Scientist: How does a binder grip a site where hydrophobic side chains lie between glutamates and lysines, beside a glycine-rich loop offering mostly backbone? The target is a helix-hairpin-helix domain-containing protein from Paraglaciecola.

Its sequence is: MMNKYTVAFLFSLSSLLFLPSFLHAAPVKNEASQVKTVKVNINTAHLEELILLPGIGAKKAQSIIEYRTKNGKFKSLNELTEVKGIGSKMLQKLEGRIKLN

The starting minibinder, with 75 residues, is: SIIEIARLIIAGSPDDAGEVLEEIEKVAEEDGMSRKELRDFLETLLKNLEKDDFPDDPLNRSMMALIRKILRLLQ

Colleague: It has to cover nonpolar surface while replacing the hydrogen bonds that buried polar groups would otherwise make with water. Every structure and outcome here is predicted by a model rather than measured.

Scientist: What do the swaps I2P and A65I do in the first trial?

Colleague: Their predicted effect is positive, so both enter the baseline, the best design so far. In the binder's first helix, I2 lies against target V35 and L52, whereas proline only grazes L52. Position 65 makes no lasting target contact either way, so the contacts don't explain the gain.

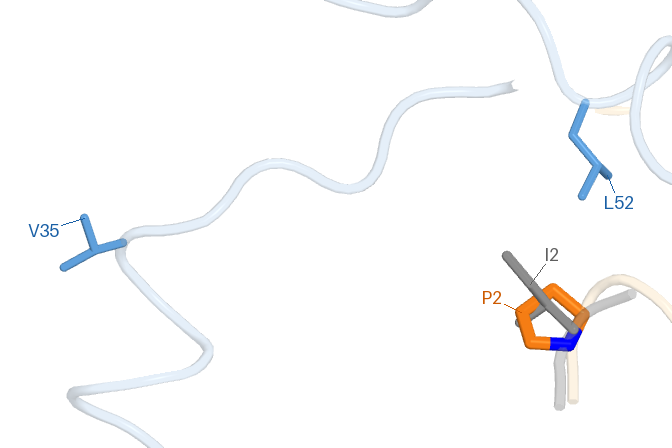
Binder I2P is shown near target V35 and L52, with the old side chain gray, the new one orange and target residues blue. Throughout, dashed lines are the polar contacts of just the one model drawn; the text follows the consensus of the predictions, so the two can differ.

Scientist: How about P2V with L49F?

Colleague: The predicted effect is negative, and the baseline stays. Valine, like proline, just brushes target L52. In the binder's third helix, L49 meets target G57 and A58, while phenylalanine meets I51 and G57. The ring may crowd the target loop, though neither swap is isolated.

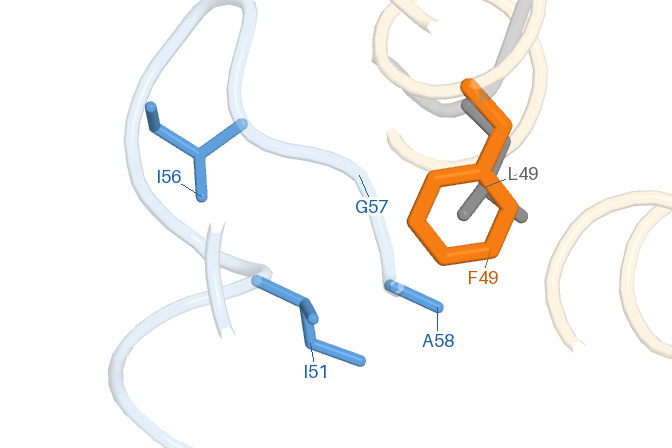
Binder L49F appears with target I51, G57 and A58, the old binder overlaid on the new pose.

Scientist: And I3T, D15G and D53G together?

Colleague: They have a positive predicted effect and carry forward. Threonine keeps isoleucine's contacts with target E48 and E49, and its hydroxyl may better suit those acidic neighbours. Position 15 stays off the interface. D53G gives up a salt bridge to target K60, which gains a backbone hydrogen bond from binder D52 and contact with binder F54. Glycine might let the binder loop settle, but no single swap can take the credit.

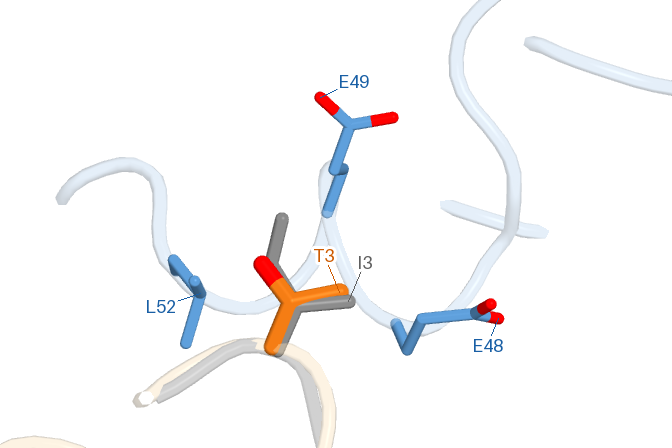
Binder I3T is shown beside target E48, E49 and L52.

Scientist: What happens with D52N?

Colleague: The predicted effect is strongly negative. Binder D52, in the third helix, hydrogen-bonds to the target backbone from G57 through K60. With asparagine, the binder cannot be placed reliably. Backbone NH groups at the start of a helix welcome a carboxylate, which a neutral amide probably cannot replace.

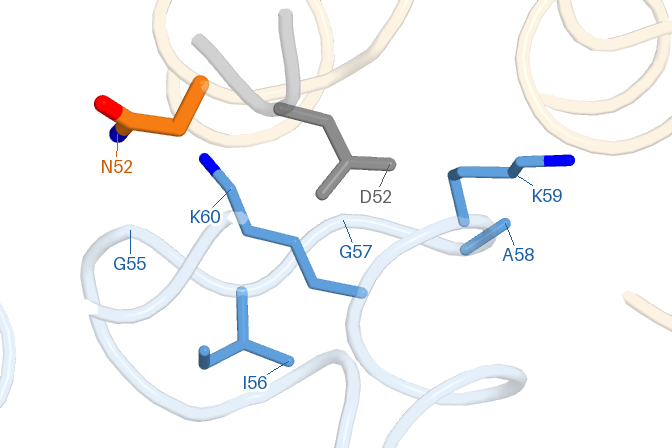
Binder D52N appears with target residues G55 through K60.

Scientist: What about A6M, L49F and M63F?

Colleague: That set is strongly negative in its predicted effect, leaving the binding mode uncertain. In the baseline, A6 touches target E48, L49 touches target G57, and M63 skims target I51 and A58. All three grow bulkier, so crowding is plausible.

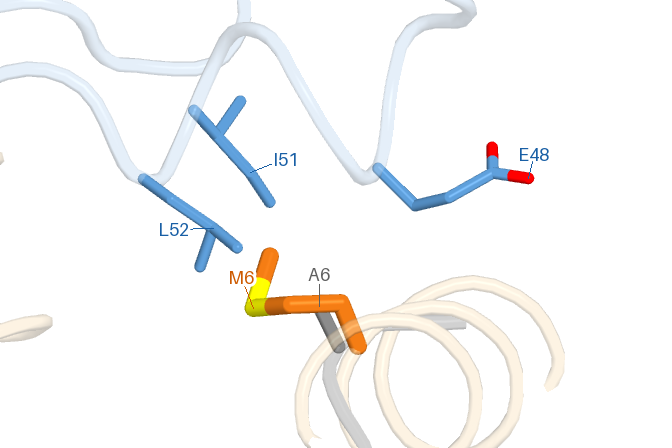
Binder A6M is overlaid on the earlier pose near target E48, I51 and L52.

Scientist: How does N48M fare?

Colleague: It has a large negative predicted effect. From the third helix, N48 hydrogen-bonds to the backbone of target I51, L53 and G55 and rests against P54. Methionine lacks the amide that both donates and accepts such bonds, which may be why no dependable complex emerges.

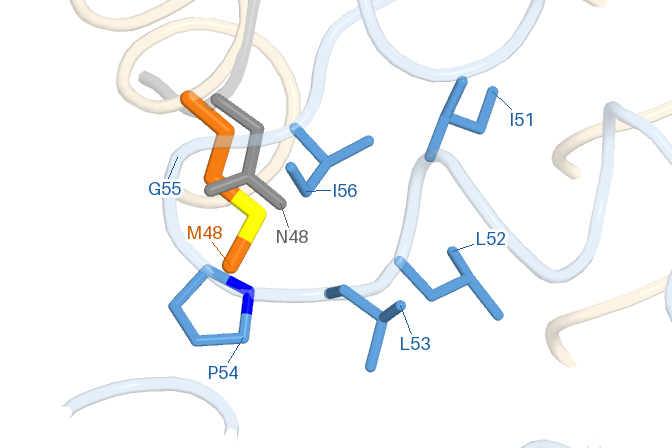
Binder N48M is overlaid on the earlier pose beside target I51 through I56.

Scientist: And F54L?

Colleague: Its predicted effect is strongly negative. In the binder loop, F54 lies against target K59 and K60, but leucine reaches only K59. The binder shifts, and its N48 loses target P54, although its D52 gains a salt bridge to target K60. A broad ring probably supports the lysines' hydrocarbon stems better.

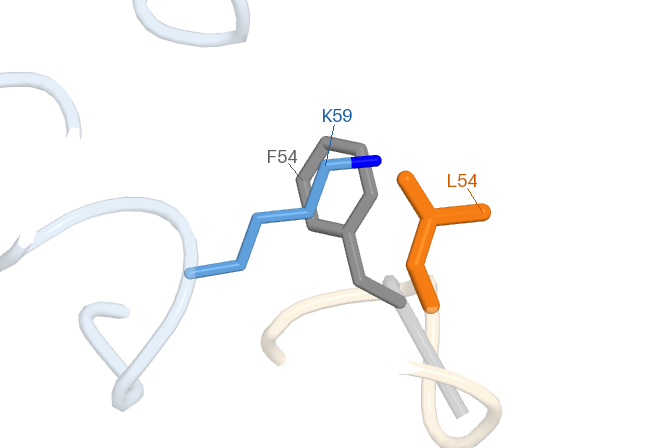
Binder F54L appears with target K59, the old binder overlaid on the new pose.

Scientist: What comes of P2I, T3Y and R7N?

Colleague: The predicted effect is sharply negative, with no trustworthy placement. Beforehand, P2 grazes target L52, T3 meets target E48 and E49, and R7 forms a salt bridge with that E48. Losing the positive charge or adding tyrosine's bulk could each contribute.

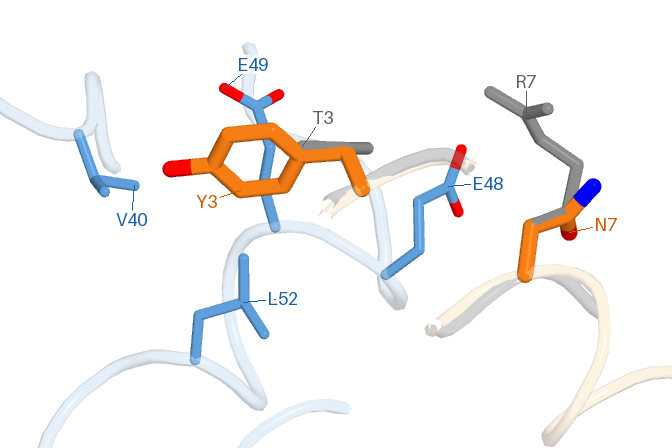
Binder T3Y and R7N are overlaid on the earlier pose near target E48, E49 and L52.

Scientist: What if F41H is paired with L59Y?

Colleague: A strongly negative effect is predicted, and the new contacts are uncertain. Binder F41 covers target L52, while L59, in the fourth helix, covers target A58. Both swaps bring polar groups to nonpolar contacts, a possible mismatch.

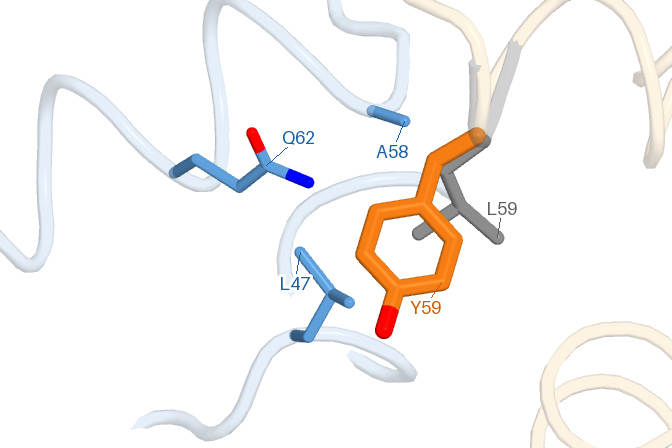
Binder L59Y is overlaid on the earlier pose near target L47, A58 and Q62.

Scientist: And the trial with L49I, L59A and N60K?

Colleague: Here the predicted effect is heavily negative, with no reliable arrangement. Baseline L49 meets target G57, while L59 and N60 touch target A58, N60 also bonding to its backbone. Alanine offers less cover, and lysine replaces an amide with positive charge near target K59. Their shares cannot be separated from isoleucine's.

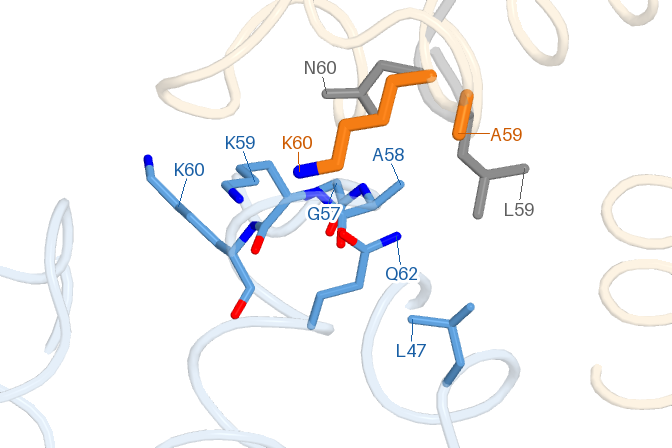
Binder N60K and L59A are overlaid on the earlier pose near target G57, A58 and K59.

Scientist: What does F41V do?

Colleague: The predicted effect is positive, and valine joins the baseline. Position 41, in the third helix, loses its contact with target L52, but binder P2 and L45 now settle against that leucine, and binder A6 reaches target I51. Removing the ring may let the helices sit closer to this hydrophobic patch.

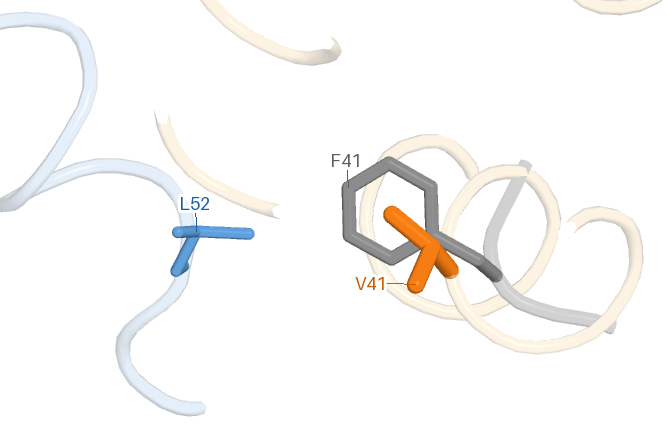
Binder F41V is shown with target L52.

Scientist: How about R7K, L59V and N60M?

Colleague: Their predicted effect is strongly negative, and the binder's position becomes unclear. Lysine keeps the charge that R7 offers target E48, but has less reach. Beside target A58, valine shortens L59, and methionine cannot reproduce N60's backbone hydrogen bond. Any of these could matter.

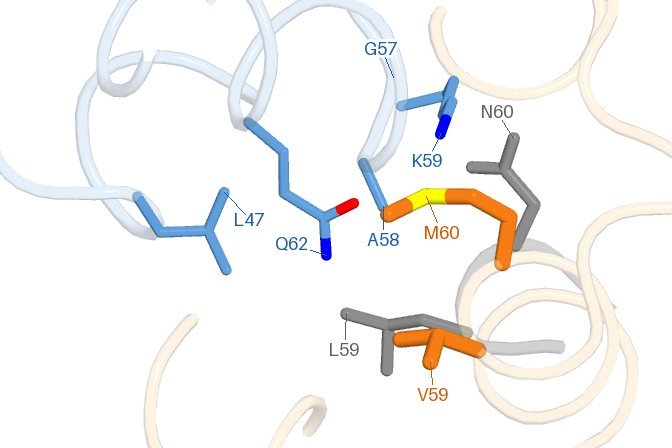
Binder L59V and N60M are overlaid on the earlier pose near target A58, K59 and Q62.

Scientist: And P2M with N48L?

Colleague: The pair has a large negative predicted effect, with no convincing fit. P2 rests on target L52, and N48 bonds to the backbone of target I51, L52, L53 and G55. Leucine is close to asparagine in size but nonpolar. Given N48M, losing the amide is the likelier cause, though P2M may contribute.

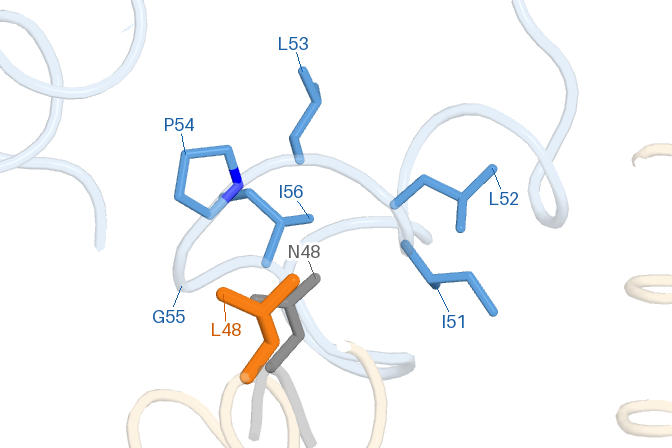
Binder N48L is overlaid on the earlier pose beside target I51 through I56.

Scientist: What follows from T3Y and N60Q?

Colleague: The predicted effect is strongly negative. Position 3 trades target E48 for E49 and L52, and the longer glutamine moves position 60's backbone bond from target A58 to K59. Binder P2 loses target L52, binder F54 loses target K60, and binder K51 approaches the like-charged target K93. The larger side chains seem to disturb the wider fit.

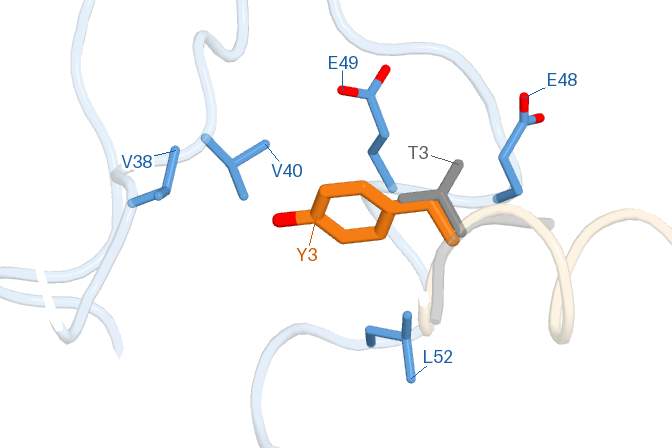
Binder T3Y appears near target E48, E49 and L52.

Scientist: What about D57R with L59F?

Colleague: Together they give a strongly negative predicted effect and no credible complex. D57, in the binder loop, touches target K59, which arginine could repel. Phenylalanine may also be too bulky where L59 meets target A58.

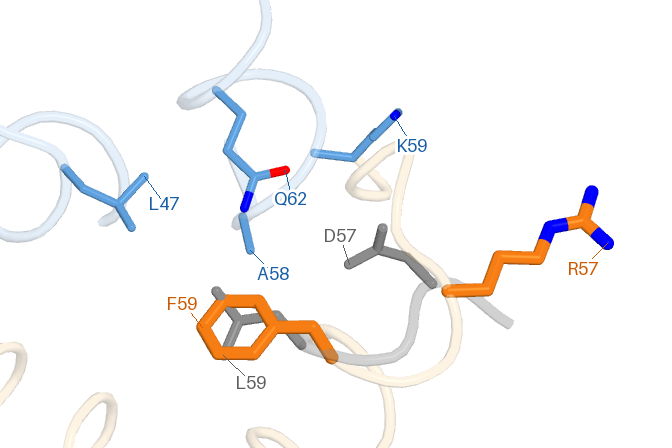
Binder L59F and D57R are overlaid on the earlier pose near target A58, K59 and Q62.

Scientist: How does L49A fare?

Colleague: Its predicted effect is positive, so the baseline takes it. Leucine presses against target G57, which alanine only brushes. Binder M63 gains contact with target I51, although binder D52 loses its bond to target A58's backbone. Limited room beside the loop would fit this, and also the losing combinations containing phenylalanine or isoleucine here.

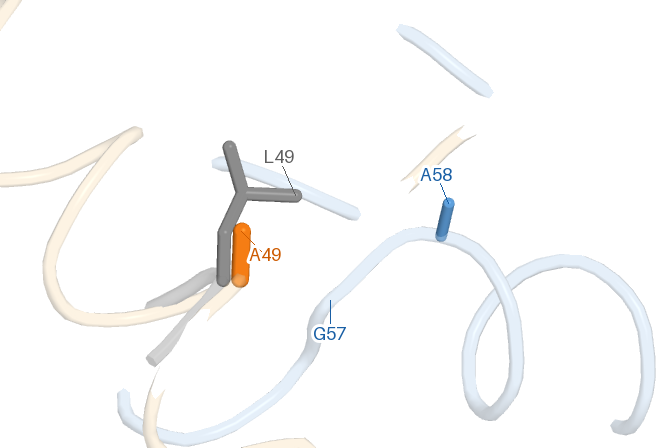
Binder L49A is shown beside target G57 and A58.

Scientist: And R7A with L45F?

Colleague: The predicted effect is strongly negative, leaving no reliable placement. R7 lies against target E48, and L45 against target I51 and L52. Alanine removes reach and charge, while phenylalanine may overfill the hydrophobic contact. Either could be responsible.

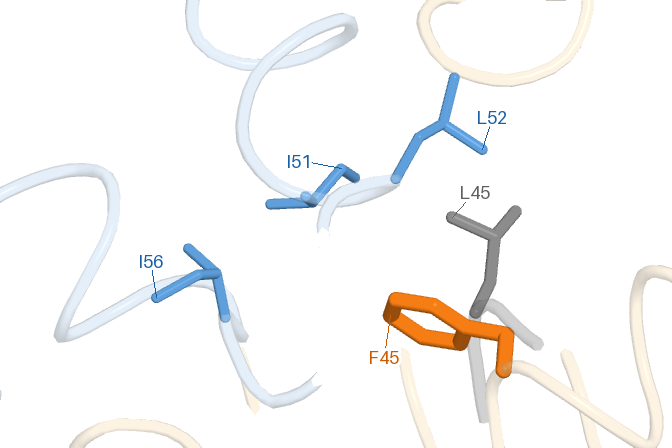
Binder L45F is overlaid on the earlier pose near target I51, L52 and I56.

Scientist: Which design is best overall?

Colleague: The one carrying I2P, I3T, D15G, F41V, L49A, D53G and A65I. Their combined predicted effect is strongly positive relative to the start, and the interface is modelled with confidence.

Its sequence is: SPTEIARLIIAGSPGDAGEVLEEIEKVAEEDGMSRKELRDVLETLLKNAEKDGFPDDPLNRSMMILIRKILRLLQ

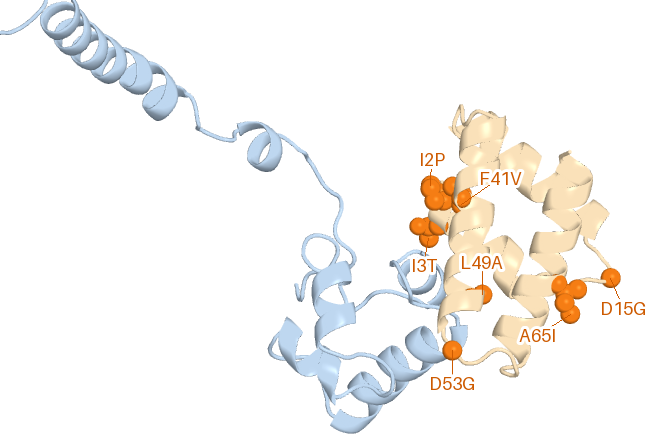
The final complex shows the target in pale blue, the binder in pale orange and side chains changed from the start as orange spheres.

Scientist: So what does this target want from a binder?

Colleague: The predictions favor short polar side chains that bond to its exposed backbone: an amide at binder N48 for target I51, L53 and G55, and a carboxylate at binder D52 for target G57, K59 and K60. Binder N60 serves target A58 similarly, though it is only changed alongside other positions.

Around these, they favor an aromatic F54 against target K59, with binder D57 alongside, and T3 and R7 against target E48. Binder P2, A6, I10, L45 and M63 supply nonpolar cover for the target's L47, I51 and L52, while binder L59 covers target A58. Smaller nonpolar residues are preferred at binder positions 41 and 49, apparently letting their neighbours close in. The predictions argue against removing the backbone-binding groups or the ring at 54 and, less certainly, against adding bulk to this face or positive charge near the target's lysines.